User: The target is a DUF3168 domain-containing protein from the Bacteroidota/Chlorobiota group.

Target sequence: MKLNSIEANAHYDMAHGMPAILEKDNDGSSIYRFNIEPEMGIPDGQEQEVQVGWKCCEIRTFNKPNKANLKKVIIRSVLDETAEFDLVNSYNKHVLGVAPDDKAVAEYKEYLQFTEDLDVLLVNTLSN

Starting minibinder sequence: QSFAALVSAKALKAMMMILQKAAEEGINAYFVYLQIKNRIMSKAGNANEEQTKKLLAFLKELEAKAKELQKQAEEKKKKKKKQ

A model of the two together, with the target as the first chain:
Amino acid sequence: MKLNSIEANAHYDMAHGMPAILEKDNDGSSIYRFNIEPEMGIPDGQEQEVQVGWKCCEIRTFNKPNKANLKKVIIRSVLDETAEFDLVNSYNKHVLGVAPDDKAVAEYKEYLQFTEDLDVLLVNTLSN
Amino acid sequence: QSFAALVSAKALKAMMMILQKAAEEGINAYFVYLQIKNRIMSKAGNANEEQTKKLLAFLKELEAKAKELQKQAEEKKKKKKKQ
């Protein structure tokens, strides 16, 4: 899994405009957005791609939108707790010689890199 | 998404808008440029020589915009401290 490769789950048309990175919703929740990019399309009867809107990855929390809470929600959106435990466990089995598996090492390294990239993203996109 | 669409003039304009929006929200535009660069490099895959030249030119323009916005943000902070 890679932070930059998470598929967009939210779409905003040109009338809405570019969505904010952090927004407080009317229901008291907060919305955090990352990987914001233009959404391109070919309108009916056209042959040229034009920008039809914006797409992004979007998560919602009713907790305080701090780095720790947002990190938890983002990790759970791509990896449940059991899958996360299995990554760590498979790596430990490899290291201890119980079940050597080079794929487990590569997958765990990718997970650690994902969490590091997420820490950097949150530090740089959240106001103190 | 095709390579030509990835680095088109329309894509450049939209990416410039992302940098501008980030700066307006107080986010370091150069950091956002680095995030955009990483996504574009990932989507471009194994680019040939001609595609690599177009990609580098595209990224050079985005980097220049990000540096301009960062300079403006620093100048704005200096004016606030003098007031």

All structures and outcomes here come from computation rather than measurement.

What does the binder replacement E25I do?

Advisor: Computed binding goes down, so the starting design remains the baseline. Helix 2 trades an acidic side chain for a hydrophobic one, but neither design docks reliably enough for contacts to explain the drop.

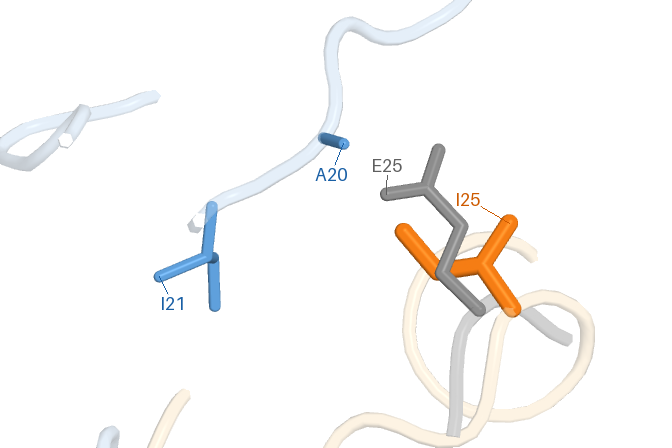
E25I near target A20 and I21, with the old binder overlaid on the new pose, the old side chain gray, the new one orange and target residues blue. Only one of the repeated predictions is pictured each time, with dashes for its possible hydrogen bonds; only those that persist from model to model count as bonds in the text.

User: What about F31S, in helix 3?

Advisor: It lowers computed binding and is not kept. A large aromatic ring gives way to a small polar group, though with both poses uncertain, no particular contact can be blamed.

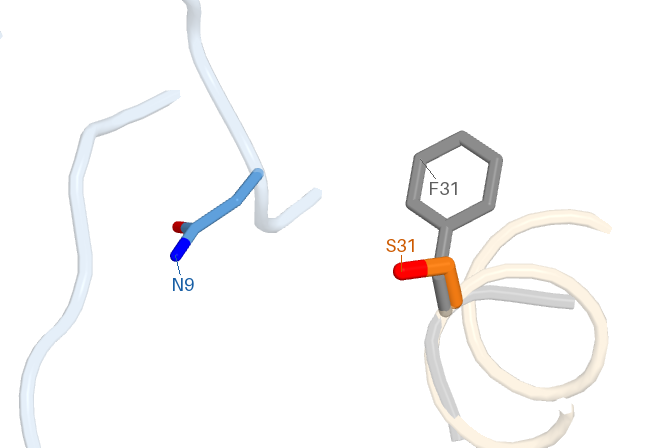
F31S near target N9, with the old binder overlaid on the new pose.

User: And A5S, in helix 1?

Advisor: Computed binding goes up, and this mutant becomes the baseline. The binder now has a well-defined pose, in which its S5 hydrogen bonds to target E49. Alanine has no hydroxyl to offer that carboxylate, so the new bond may help settle the binder.

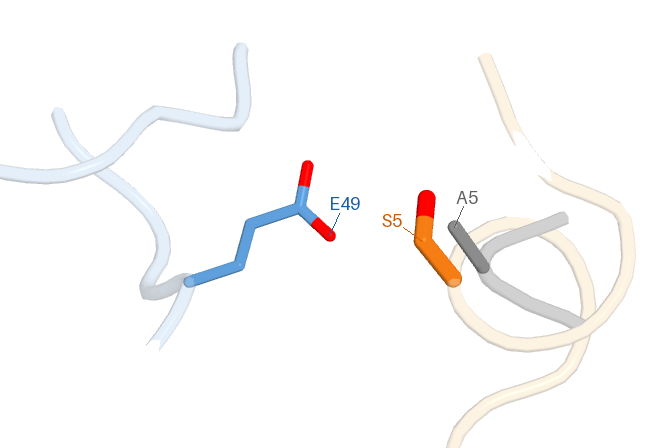
A5S beside target E49.

User: How does F31Q compare with that baseline?

Advisor: Computed binding falls sharply. Binder F31 rests against V120, L121 and N124 on a target helix, and with glutamine the pose becomes uncertain. This baseline seems to depend on the ring covering that largely hydrophobic patch, and F31 stays.

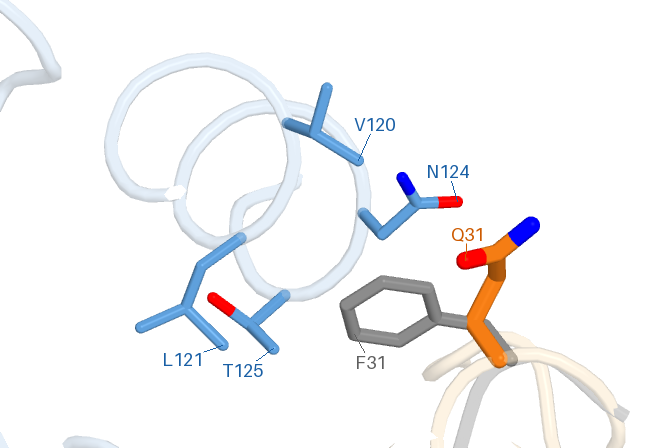
F31Q overlaid on the earlier pose, with target V120, L121, N124 and T125.

User: What happens with R39K, in helix 3?

Advisor: This mutant is rejected, with computed binding far down. Binder R39 forms a salt bridge with target E37, hydrogen bonds to the backbone of target N4, and lies against N4 and N35. Lysine keeps the charge but yields no reliable pose, suggesting that arginine's broad, hydrogen-bonding guanidinium group matters too.

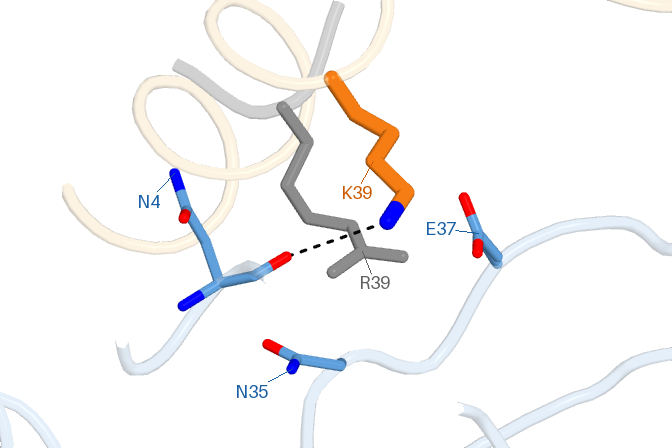
R39K with target N4, N35 and E37.

User: And K43M, a turn further along?

Advisor: Computed binding drops steeply, so K43 stays. The lysine makes a second salt bridge to target E37, which neutral methionine cannot form. That loss plausibly explains why the mutant has no dependable placement.

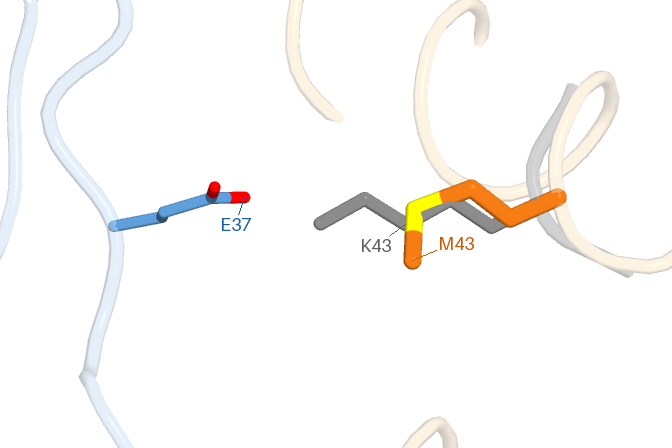
K43M overlaid on the earlier pose, beside target E37.

User: What does S5K do?

Advisor: It sends computed binding far down. Lysine could in principle pair with target E49, yet the pose becomes uncertain. The short hydrogen bond from binder S5 may suit a spacing that a long, flexible side chain does not.

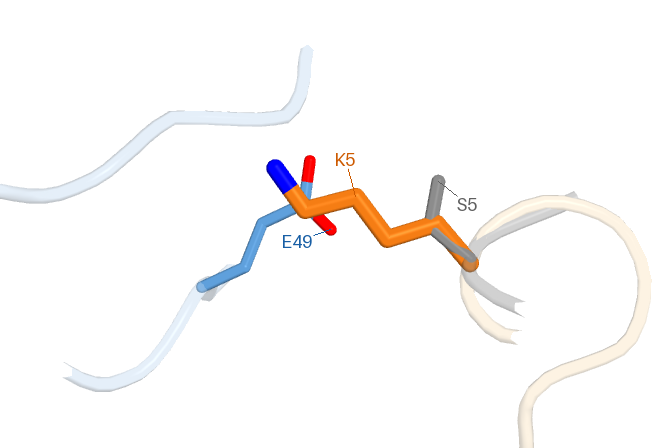
S5K overlaid on the earlier pose, beside target E49.

User: And S5N?

Advisor: Again there is a large fall in computed binding, and serine stays. Asparagine can donate hydrogen bonds, but gives no trustworthy pose. Since alanine and lysine also trail serine, the spot facing target E49 appears to favor a small hydroxyl side chain.

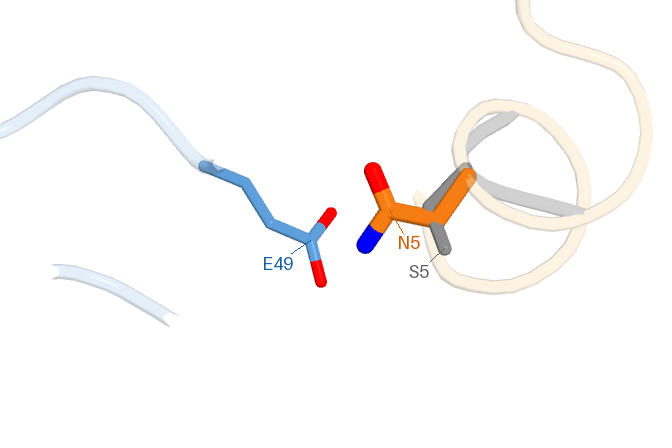
S5N overlaid on the earlier pose, beside target E49.

User: How does A14G, in helix 2, fare?

Advisor: Computed binding goes up greatly, making A5S/A14G the baseline. Binder A14 presses against target P38 and W54, whereas glycine only grazes them and Q51. Glycine usually costs helix stability, but removing the methyl may let this helix seat better. The contacts alone do not explain so large a gain.

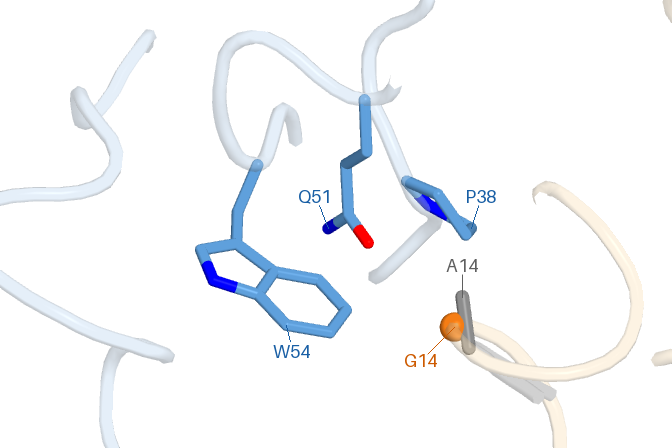
A14G with target P38, Q51 and W54.

User: What does E25I do on this baseline?

Advisor: Computed binding goes down a long way, so E25 is retained. The glutamate only brushes target A20, I21 and S127, yet isoleucine leaves the pose unresolved. The replacement has now lost in two backgrounds, for reasons these faint contacts do not reveal.

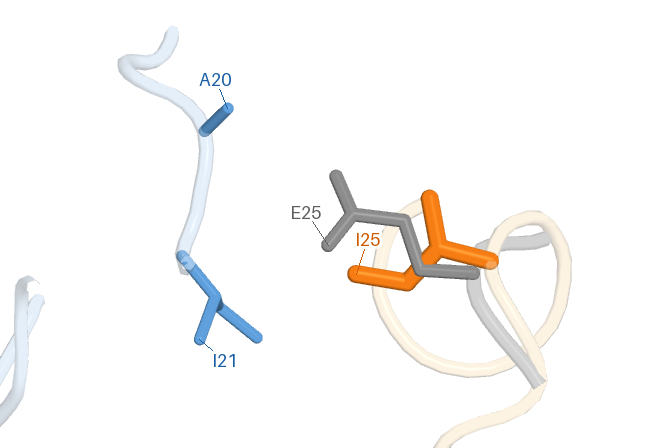
E25I overlaid on the earlier pose, near target A20 and I21.

User: What about M15Y, in helix 2?

Advisor: It raises computed binding, and the baseline becomes A5S/A14G/M15Y. Methionine contacts target P38, while tyrosine lies against both E37 and P38. Aromatic rings often stack well on proline, and wider coverage of this target strand probably helps.

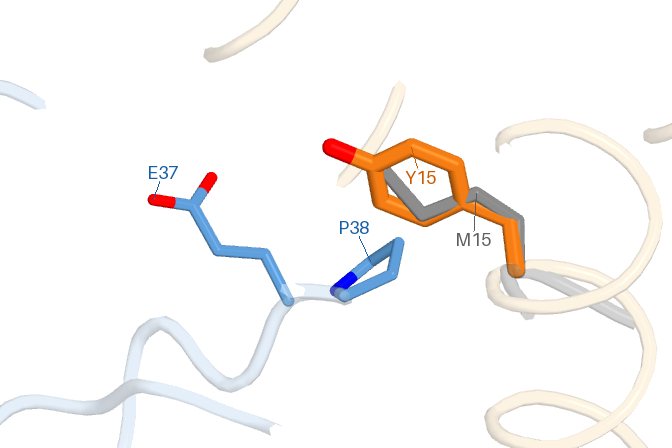
M15Y with target E37 and P38.

User: And K10A, in the same helix?

Advisor: Computed binding is about unchanged, and the baseline stands. Binder K10 hydrogen bonds to target Q48 and the backbone of E49, and leans on V50. Alanine merely skims target M40, V50 and Q51. The lysine's bonds may add little because water competes for the same groups.

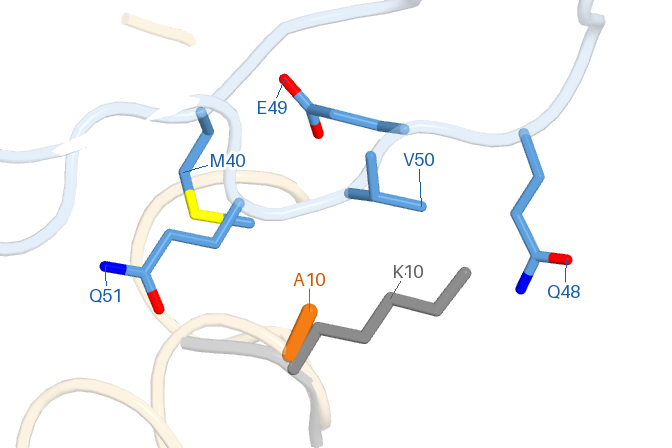
K10A with target M40, Q48, E49, V50 and Q51.

User: What comes of R39D?

Advisor: Computed binding plunges, so R39 stays. Aspartate puts a negative charge where arginine pairs with target E37 and bonds to the backbone of target N4, and no reliable pose remains. Repulsion may contribute, but lysine's failure points to a need for arginine's shape as well as its charge.

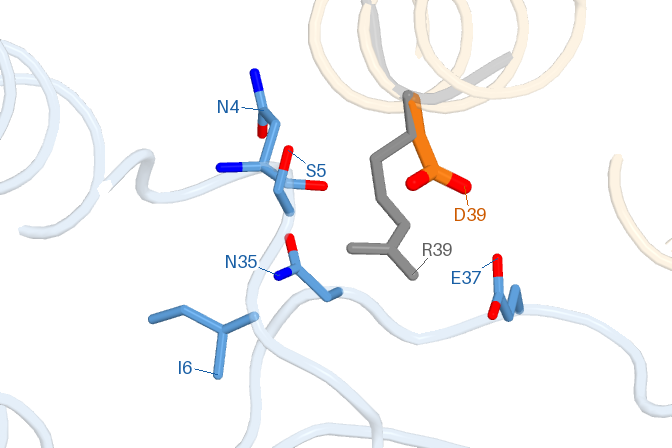
R39D overlaid on the earlier pose, with target N4, S5, I6, N35 and E37.

User: How about S42T, in helix 3?

Advisor: Computed binding holds roughly steady, and the replacement is not adopted. Either side chain makes only glancing contact with the target's S5, so the added methyl seems to have little to gain or disturb.

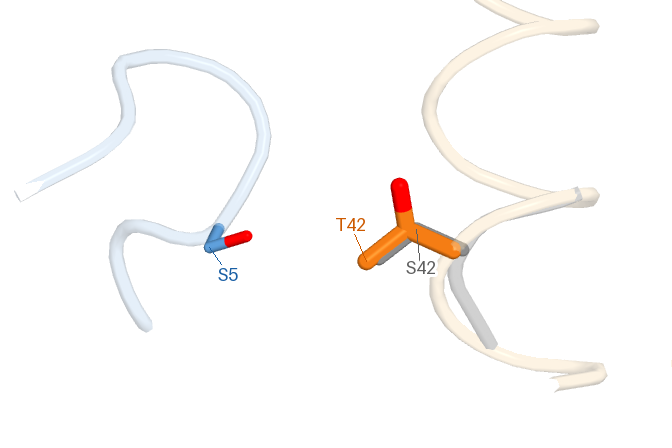
S42T beside target S5.

User: What does F31N do?

Advisor: It leaves computed binding about level, and the baseline keeps F31. Asparagine retains contact with target N124 but gives up V120 and L121. Meanwhile binder Q35 comes against target L121 and N124, and binder K21 against target A20, which may compensate. The earlier serine and glutamine mutants lacked A14G/M15Y, so this tolerance could also reflect the background.

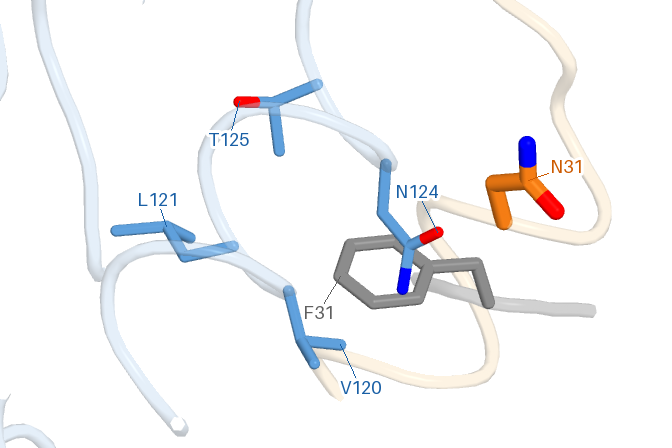
F31N with target V120, L121, N124 and T125.

User: And F31D?

Advisor: Here computed binding goes down sharply, and the mutant is dropped. Like asparagine, aspartate keeps only target N124, while binder Q35 picks up target L121. The two side chains are similar in size, so the likely cost is a charge beside a hydrophobic patch, perhaps with less compensation nearby.

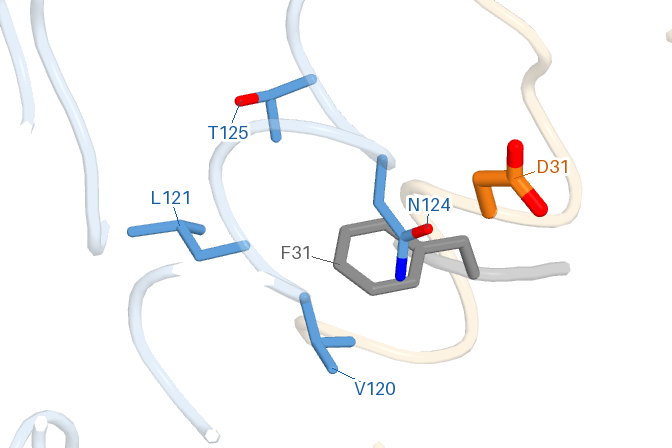
F31D with target V120, L121, N124 and T125.

User: What happens with I18M, in helix 2?

Advisor: Computed binding declines, so I18 stays. The isoleucine nestles against target M18, I36, E37 and W54, and methionine loses E37. Binder M17 also loses its packing against target W54, as does binder I27 against target I21 and T125. New contacts from binder A11 to target M40 and binder N38 to target N4 apparently fall short of making up for this. The branched isoleucine may hold the binder in a better position.

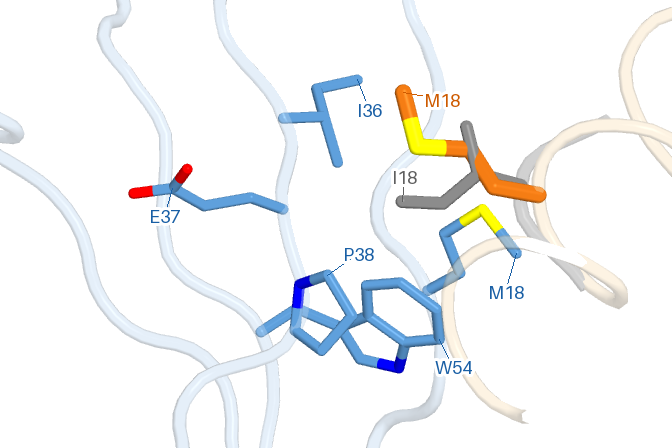
I18M with target M18, I36, E37, P38 and W54.

User: And M17E, next to it?

Advisor: There is little change in computed binding, and the baseline is kept. Glutamate lies against target W54 as methionine does, presumably using the nonpolar stem of its side chain.

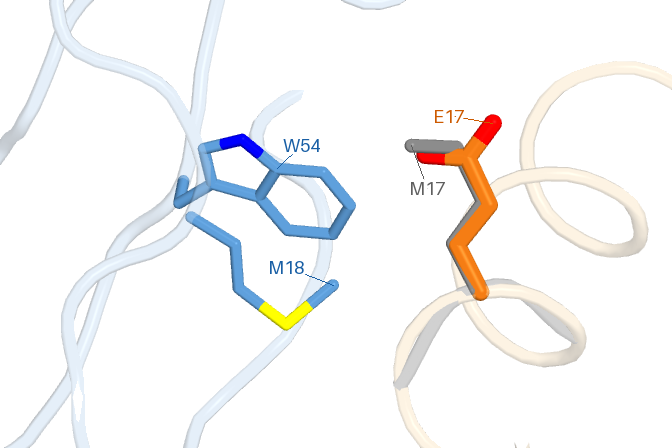
M17E with target M18 and W54.

User: Which design is best overall?

Advisor: It is A5S/A14G/M15Y, with a confidently modelled interface and computed binding far above the start.

Its sequence: QSFASLVSAKALKGYMMILQKAAEEGINAYFVYLQIKNRIMSKAGNANEEQTKKLLAFLKELEAKAKELQKQAEEKKKKKKKQ

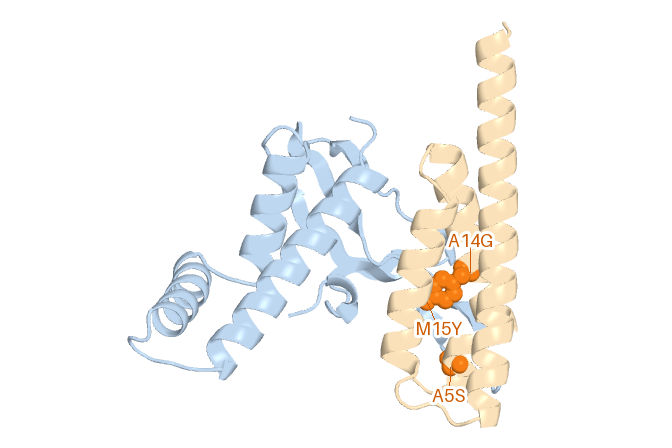
The whole final complex, with the target pale blue, the binder pale orange and side chains that differ from the start as orange spheres.

User: What does this target want from a binder?

Advisor: The predictions favor binder R39 and K43 paired with target E37, with the arginine also reaching the backbone of target N4. Along helix 2, they favor glycine at 14 facing target P38 and W54, tyrosine at 15 over target E37 and P38, and isoleucine at 18 against target M18, I36 and W54. Serine is the best residue tried at binder position 5, opposite target E49. Phenylalanine at 31 suits the target helix around V120 and L121, although asparagine does about as well in the best design.

The binder tolerates K10A, M17E and S42T individually, without predicted gain. The predictions argue against replacing R39, even with lysine, removing the charge at 43, putting lysine or asparagine at 5, or using methionine at 18 or isoleucine at 25. At 31 they disfavor aspartate and, at least in the earlier backgrounds, serine and glutamine.